Side-chain replacements in a minibinder against Protein yippee-like

The target is Protein yippee-like from Bilateria, possibly a single domain of it: MCEEAVSTNGGHANGGTTNSTNSANGGTMVKTFQAYLPPTNRTYSCVHCRAHLASHDELISKSFQGSQGRAYLFNSVVNVACGQAEERVLLTGLHAVADIYCECCKTPLGWKYEHAFESSQKYKEGKYIIELAHMIKENGWD

The starting binder has 75 residues: GLAFLKFRAFVLNDGPFDERAFREFVREVSKEEIEEFIAKAERELENYRDREKFRRRFEKALEILRRRLEEVERQ

The predicted pose of the binder on its target:
Amino acid sequence: MCEEAVSTNGGHANGGTTNSTNSANGGTMVKTFQAYLPPTNRTYSCVHCRAHLASHDELISKSFQGSQGRAYLFNSVVNVACGQAEERVLLTGLHAVADIYCECCKTPLGWKYEHAFESSQKYKEGKYIIELAHMIKENGWD
Amino acid sequence: GLAFLKFRAFVLNDGPFDERAFREFVREVSKEEIEEFIAKAERELENYRDREKFRRRFEKALEILRRRLEEVERQ
């Protein structure tokens, strides 16, 4: 679910690792690999390990809130693992959400909307929230 | 692609409607996207006529979109 979303949706990022670490090609399990976004994209990275998380081109909205402050809604992300989906009552009603973590360092990042019970909120389904406290602007920003 | 999702995020957002940011967003989309947004928003507005908060936001967004379309067509 989340792994698929991360890797294939990197739909722009091509979870295709750009790099020759071989995990994408085989089962070399001892090697660490991570997806990389194009260096010309304005990129958000994990604040702790600097793994790429999302391109600014995939940003839907800056007007969200998490427990640690502002959060951004993204259409797709890379290098993110999902936890188990759980129902939660959010400010906009009941949702099923899964916490998300940096796949590389396991830092909590935010959540993924799996299901929205209110019809007005269904546009969030399949989309990712990352809290600003967990990311840093890295490549592509002037 | 994302343009209409961004539109929905402005109007269906839980927090306040950021009219200034919305006007900036509207200036960056194409005439064709403005026309598409108007058509889709008019259809979706029917779904929210009993939800006062969202109805008012859709109406304000439509006002902004229609004015922008007039500006673009006037050139």
């Amino acid at each position: 679910m989340c792994e698929e979303a991360v890797s294939t949706n990197g739909g722009h990022a091509n979870g295709g690792t750009t790099n020759s670490t071989n995990s994408a090609n085989g089962g070399t399990m001892v090697k660490t690999f991570q997806a990389y976004l194009p260096p010309t994209n304005r990129t958000y990275s994990c604040v702790h390990c600097r793994a790429h998380l999302a391109s600014h081109d995939e940003l839907i909205s800056k007007s969200f809130q998490g427990s640690q402050g502002r959060a951004y809604l993204f259409n797709s992300v890379v290098n993110v693992a999902c936890g188990q989906a759980e129902e939660r009552v959010l400010l906009t009603g009941l949702h099923a959400v899964a916490d998300i973590y940096c796949e590389c360092c396991k830092t909590p990042l935010g959540w993924k909307y799996e299901h929205a019970f209110e019809s007005s909120q269904k546009y969030k389904e399949g989309k990712y929230i990352i809290e600003l406290a967990h990311m840093i602007k890295e490549n592509g920003w002037d | 692609g994302l343009a209409f999702l961004k539109f929905r995020a402005f109007v269906l957002n839980d927090g306040p409607f950021d009219e200034r940011a919305f006007r900036e967003f509207v200036r960056e989309v194409s005439k064709e996207e403005i026309e598409e947004f108007i058509a889709k928003a008019e259809r979706e507005l029917e779904n929210y006529r009993d939800r006062e908060k969202f109805r008012r936001r859709f109406e304000k967004a439509l006002e902004i979109l229609r004015r922008r379309l007039e500006e673009v067509e006037r050139q």

The binder's first helix lies across the site, reaching from target Glu58, Ile60 and Asn75 to target Ser120, Gln121 and Tyr123. Its loops meet target Leu91, Thr92, Glu118 and Ser120.

All structures and binding outcomes here are computed predictions, not laboratory measurements. Each trial is made from and compared with the reference, the best design so far, and its replacements are dropped unless the variant becomes the new reference.

1. In the starting binder, Leu2 rests against target Glu58 and Asn75, while Leu12 touches target Ser120 and Tyr123 and makes a backbone hydrogen bond to Gln121. Is the Leu2Arg, Leu12Phe variant a stronger binder or a weaker one? A much weaker one, by prediction. It has no reliable placement on the target, so contacts cannot show which replacement is responsible.

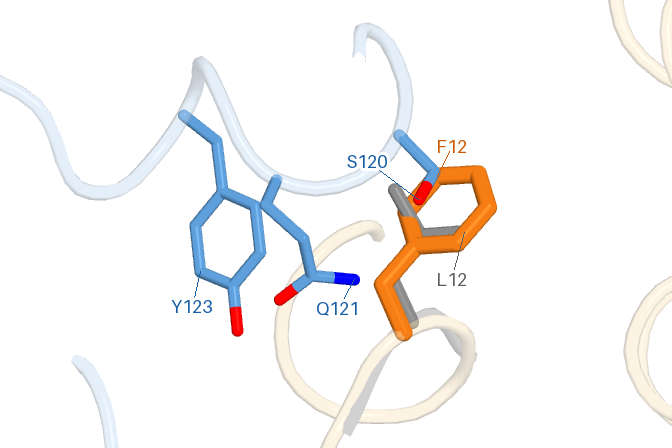
Leu12Phe beside target Ser120, Gln121 and Tyr123, with the old side chain gray, the new one orange and target residues blue. In every panel, a dashed line is a polar contact in that particular model; the text counts only contacts that most of the models share.

2. Along with those two leucines, binder Lys6 touches target Ile60 and binder Arg8 touches target Tyr123. With Leu2Arg, Lys6Leu, Arg8Asn and Leu12His, does the binder still hold on as well? No, it is predicted to hold far less well. No clear bound arrangement emerges. Making two nonpolar contact residues polar may contribute, but the four replacements cannot be separated.

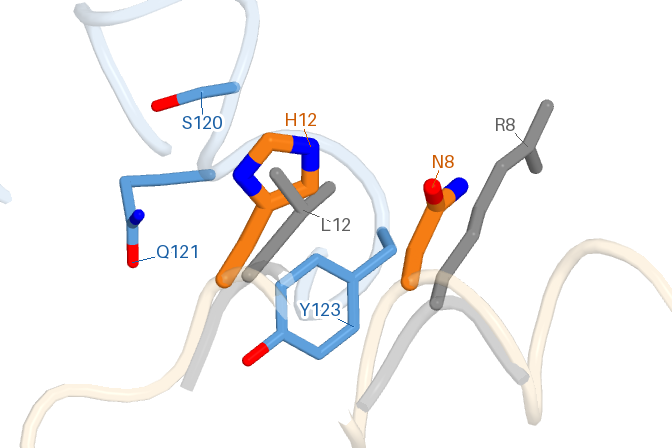
Leu12His and Arg8Asn with target Ser120, Gln121 and Tyr123.

3. Binder Gly1 and Pro16 have no lasting contacts, while Lys6 and Arg8 lie against target Ile60 and Tyr123 respectively. Could Gly1Ser, Lys6Arg, Arg8Leu and Pro16Gly give a tighter hold? Yes, the modelled hold is tighter, and all four pass into the new reference. Arg6 keeps target Ile60 and adds hydrogen bonds to the backbone of target Asp57 and Leu59. Leu8 stays against target Tyr123, Ser1 and Gly16 remain unengaged, and Leu2 loses target Glu58. Arginine's broad head suits backbone carbonyls and leucine suits an aromatic ring, so either or both may account for the gain.

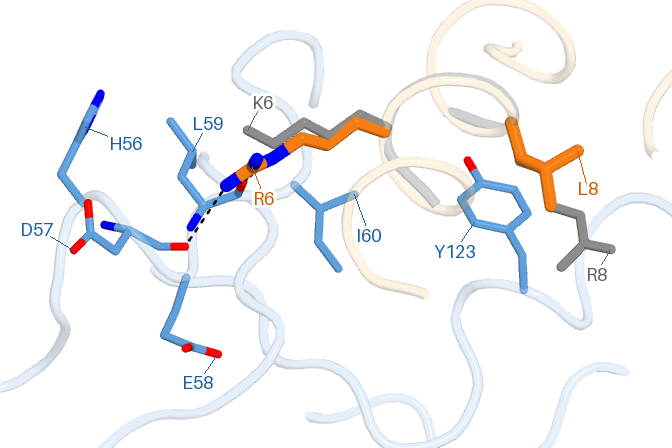
Lys6Arg and Arg8Leu with target Asp57, Leu59, Ile60 and Tyr123.

4. Binder Ala9 sits against target Tyr123, and Asp14, in the loop after the first helix, against target Thr92. What is the binding outcome of Ala9Lys with Asp14Tyr? A large predicted reduction. The variant cannot be placed with confidence. A long, charged lysine may not fit where alanine's methyl group meets the ring, though the new tyrosine could also be responsible.

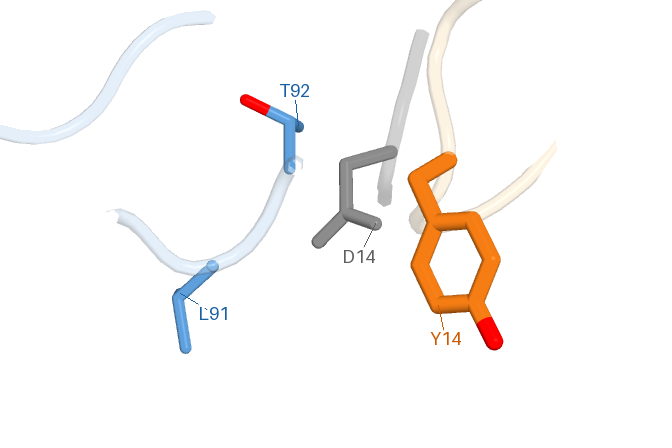
Asp14Tyr, laid onto the earlier design's pose, with target Leu91 and Thr92.

5. Binder Leu5 touches target Ile60, binder Tyr48 and Phe54 touch target Ser120, and binder Arg51 forms a salt bridge with target Glu118. Does a variant with Leu5Met, Tyr48Trp, Arg51Ala and Phe54Val deserve priority? No, predicted binding falls sharply. Its position on the target is uncertain, perhaps because both ends of the interface are disturbed together.

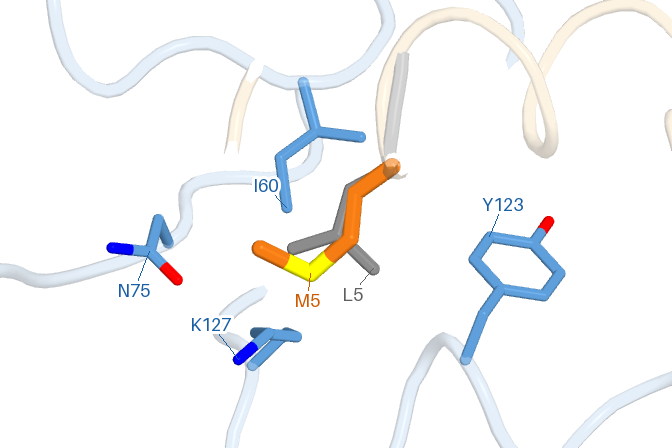
Leu5Met with target Ile60, Asn75, Tyr123 and Lys127.

6. Binder Leu8 and Leu12 share target Tyr123, Leu12 and Tyr48 share target Ser120, and Asp14 meets target Thr92. Do Leu8Phe, Leu12Gly, Asp14Ala and Tyr48Thr make a stronger binder or a weaker one? A weaker one, as computed. The binder shifts, with Phe8 on target Tyr123 and Gly12 making a backbone hydrogen bond to target Gln121. Ala14 only grazes target Glu4 and Thr92, and Thr48 has no steady partner. Binder Leu5 gains target Tyr123 and Lys127, while binder Asp50 approaches the similarly negative target Glu118. Lost packing and charge repulsion plausibly outweigh the gains.

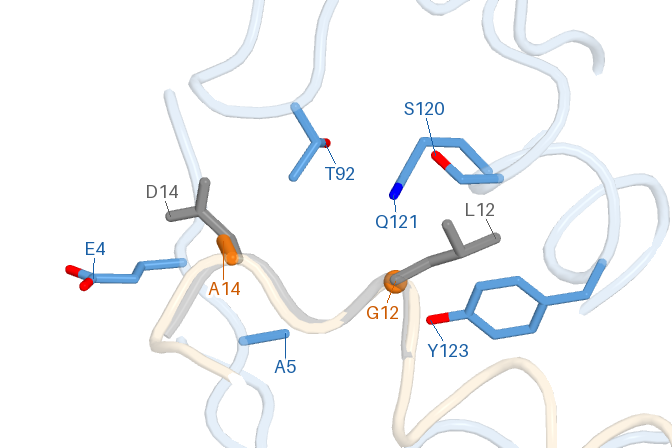
Leu12Gly and Asp14Ala, the old binder laid onto the new pose, with target Glu4, Thr92, Ser120, Gln121 and Tyr123.

7. Binder Leu2 touches target Asn75, and Arg6 bonds to the backbone of target Asp57 and Leu59 while leaning on Ile60. Does the Leu2Phe, Arg6Asn variant hold on as well as the reference? No, its expected hold is far poorer. Phe2 spreads over target Glu58, Ile60 and Asn75, and Asn6 touches target Ile60 and hydrogen-bonds to Ser61. Binder Asp14 adds contact with target Leu91 and a bond to the Thr92 backbone. These additions may not repay the loss of arginine's backbone bonds, and phenylalanine may carry its own cost.

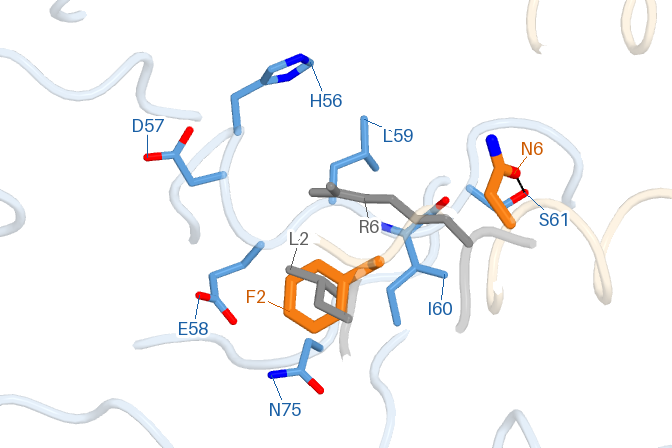
Leu2Phe and Arg6Asn with target Asp57, Glu58, Leu59, Ile60, Ser61 and Asn75.

8. Could Leu2Ile and Asp14Pro, replacing residues that meet target Asn75 and Thr92 respectively, tighten the hold? No, the predicted hold stays similar. The binder settles differently, with Ile2 against target Glu58, Ile60 and Asn75, Pro14 against target Glu3, Glu4 and Thr92, and Leu5 reaching target Tyr123. Both replacements may be tolerated, or their effects may cancel.

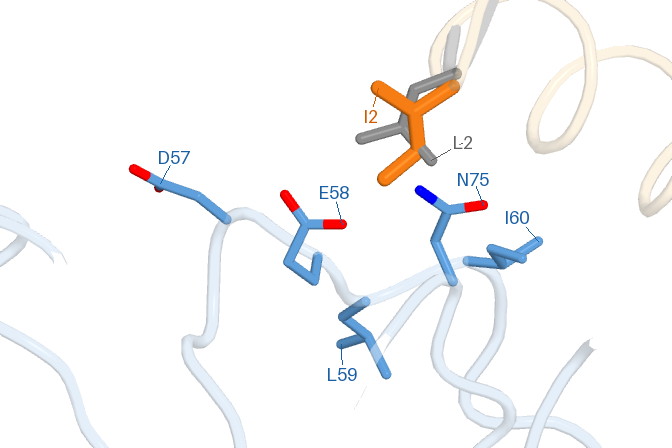
Leu2Ile with target Glu58, Ile60 and Asn75.

9. Binder Arg6 bonds to the target backbone at Asp57 and Leu59, as binder Asn13 does at target Ser63. Ala9 touches target Tyr123, and Phe54 touches target Ser120. What comes of Arg6Lys, Ala9Phe, Asn13Leu and Phe54Leu? A large reduction in computed binding. No dependable pose results. Crowding at position 9 and lost hydrogen bonds are both plausible causes.

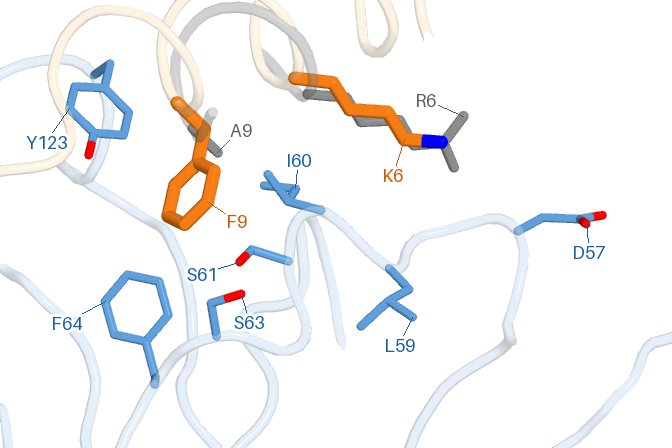
Ala9Phe and Arg6Lys with target Asp57, Leu59, Ile60, Ser63 and Tyr123.

10. Binder Arg6 engages target Asp57, Leu59 and Ile60, and binder Leu12 covers target Ser120 and Tyr123. Should Arg6Trp with Leu12Gln be a priority? No, binding is predicted to fall steeply. The bound geometry is unresolved. Tryptophan probably cannot reproduce arginine's bonds, and glutamine may be too polar to stand in for leucine.

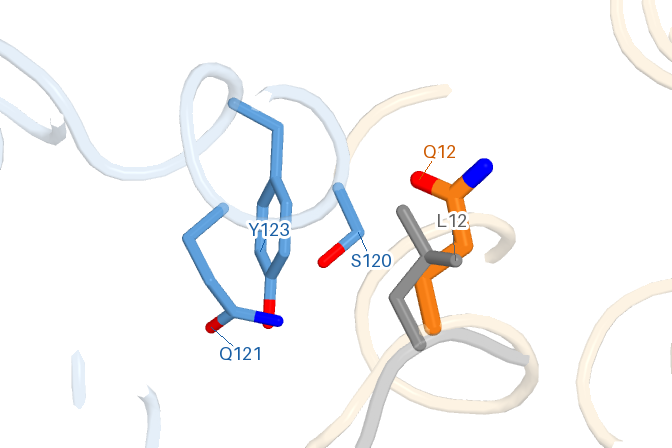
Leu12Gln, laid onto the earlier design's pose, with target Ser120, Gln121 and Tyr123.

11. Leu2Phe and Asp14Leu alter the binder's contacts with target Asn75 and Thr92. Which describes the result, a stronger binder or a weaker one? A far weaker one in the prediction. Phe2 again touches target Glu58, Ile60 and Asn75, and Leu14 keeps target Thr92, so the contacts do not explain the loss. Both Phe2 variants fare badly, which casts suspicion on that ring without isolating it.

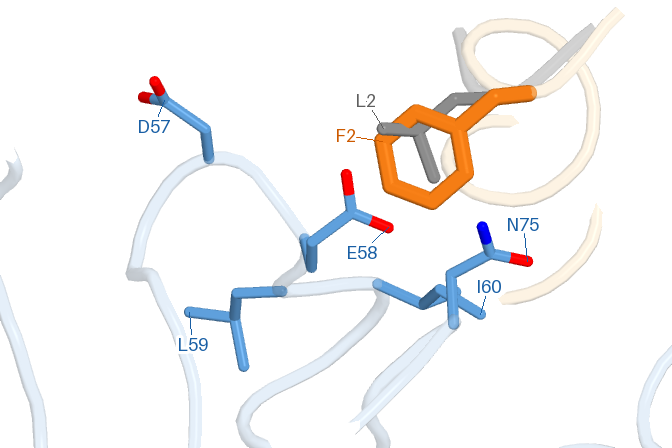
Leu2Phe with target Glu58, Ile60 and Asn75.

12. In a binder loop, Tyr48 rests on target Ser120 and Arg51 pairs with target Glu118. With Tyr48His and Arg51Tyr, does the binder hold on as well as before? Yes, about as well, by prediction. His48 just brushes target Ser119, while Tyr51 takes over target Ser120. Binder Leu5 gains target Tyr123, and Asp14 gains target Leu91. The salt bridge appears dispensable, at least when other packing compensates.

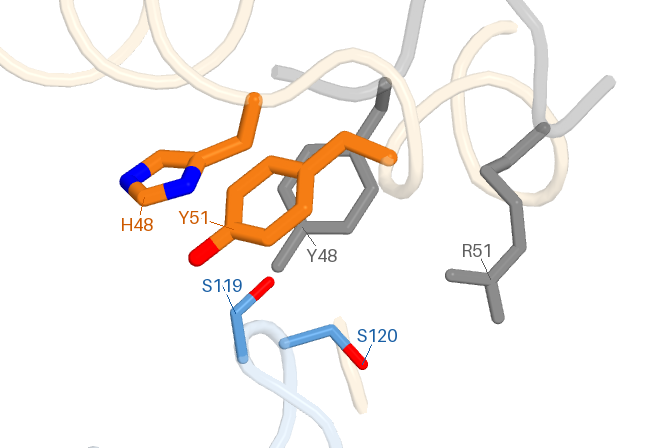
Arg51Tyr and Tyr48His, the old binder laid onto the new pose, with target Ser119 and Ser120.

13. Binder Leu12 and Tyr48 both touch target Ser120, and Leu12 also meets target Tyr123. Does the Leu12Ser, Tyr48Thr variant bind better or worse? Much worse, as modelled. Ser12 hydrogen-bonds to the backbone of target Ser120, makes a backbone bond to Gln121 and still touches Tyr123, but binder Thr48 loses contact. Serine's bond may be poor compensation for lost bulk. Yet trial 6 loses less with Gly12 and the same Thr48, so the surrounding residues seem to matter too.

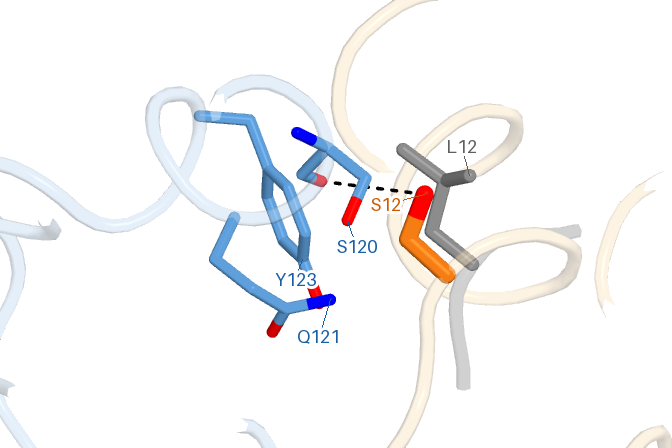
Leu12Ser with target Ser120, Gln121 and Tyr123.

14. Binder Ala9 lies against target Tyr123, and Asn13 bonds to the backbone of target Ser63. Could Ala9Ile and Asn13Leu give a tighter hold? No, a far looser one is expected. The variant finds no convincing seat. All three variants that enlarge Ala9 behave this way, suggesting a tight space, although two also share Asn13Leu.

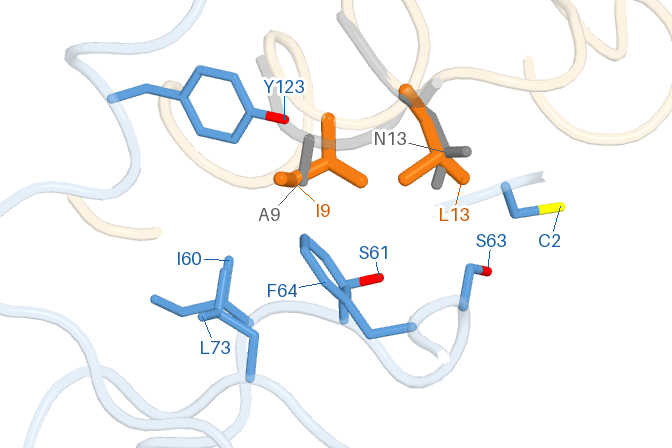
Ala9Ile and Asn13Leu with target Ile60, Ser63, Phe64 and Tyr123.

15. Binder Leu8 and Leu12 both press on target Tyr123, with Leu12 also on target Ser120. What is the outcome of Leu8Arg with Leu12Glu? A large drop in predicted binding. No trustworthy pose remains. The starting binder accommodates Arg8, so the likelier problem is a charged glutamate where leucine meets the ring.

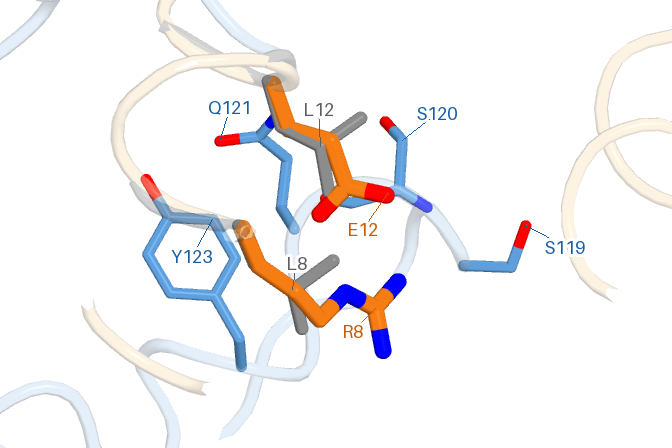
Leu12Glu and Leu8Arg with target Ser119, Ser120, Gln121 and Tyr123.

16. Binder Asn13 bonds to the backbone of target Ser63, and Asp14 touches target Thr92. Is Asn13Gly with Asp14Pro worth prioritizing? Yes, predicted binding rises, and this variant becomes the reference. Gly13 gives up the hydrogen bond and only skims target Tyr123, while Pro14 lies against target Phe64. Proline does not make that contact in trial 8, so glycine's flexibility may let the loop bring the nonpolar proline ring to the aromatic one.

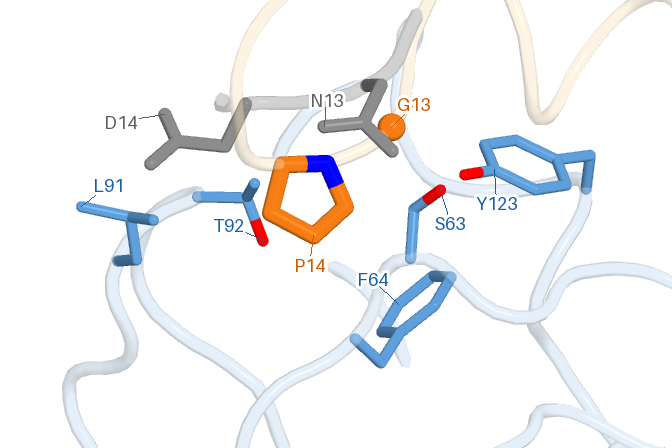
Asp14Pro and Asn13Gly with target Ser63, Phe64, Thr92 and Tyr123.

17. Binder Leu5 now touches target Ile60 and Tyr123, Leu8 meets target Tyr123, Pro14 meets target Phe64, and Phe54 grazes target Ser120 and Gln121. Do Leu5Val, Leu8Tyr, Pro14Tyr and Phe54Ser make the binder stronger or weaker? Far weaker, as computed. Val5 keeps target Ile60 but trades Tyr123 for Lys127, and Tyr8 stays on target Tyr123. Tyr14 turns to target Glu3 and Thr92, and Ser54 has no lasting contact. Reduced packing on the two aromatic target residues is a plausible cause.

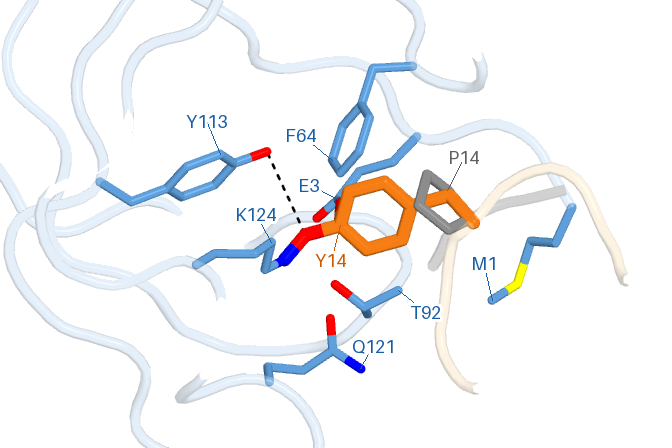
Pro14Tyr with target Glu3, Phe64 and Thr92.

18. Ala41 and Glu70, in the binder's third and fourth helices, make no regular contact with the target. Does the Ala41Gly, Glu70Ala variant hold on as well? Yes, the predicted hold is about the same, and the reference stands. Neither new residue engages the target, which probably explains the lack of effect.

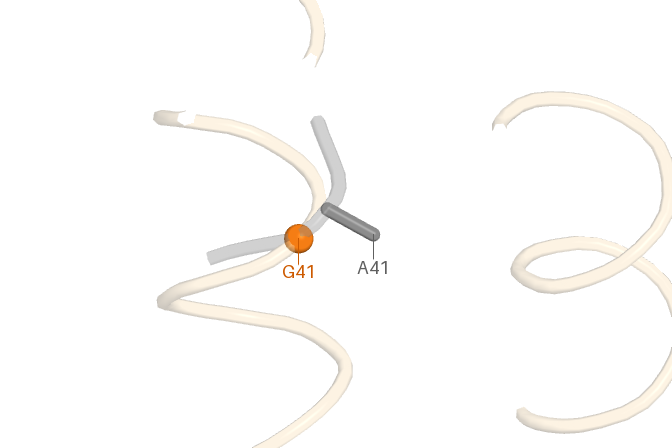
Ala41Gly, with no target residue near enough to draw.

The best design overall comes from trial 16 and carries Gly1Ser, Lys6Arg, Arg8Leu, Asn13Gly, Asp14Pro and Pro16Gly. Its interface is confidently modelled, and it is predicted to bind far better than the start.

Its sequence is: SLAFLRFLAFVLGPGGFDERAFREFVREVSKEEIEEFIAKAERELENYRDREKFRRRFEKALEILRRRLEEVERQ

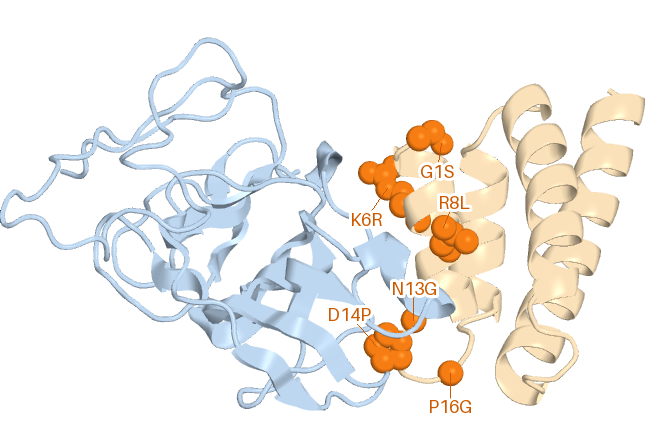
The final complex, with the target pale blue, the binder pale orange and side chains that differ from the start as orange spheres.

What does this target want from a binder? The predictions favor a nonpolar helix face around target Tyr123, made of binder Leu5, Leu8, a small Ala9 and Leu12, with Leu5 also covering target Ile60. They favor arginine at binder position 6, long enough to lie on target Ile60 and bond to the backbone of Asp57 and Leu59. After the helix, they favor Gly13 and Pro14 together, with proline against target Phe64. Binder Tyr48 and Arg51 meet target Ser120 and Glu118, but histidine and tyrosine together serve about equally.

The predictions count against variants that enlarge Ala9, replace Arg6 or Leu12, or put phenylalanine or arginine at binder position 2. Each warning rests on replacements made in combination, so none is established alone. Extra contacts by themselves are no sign of better predicted binding.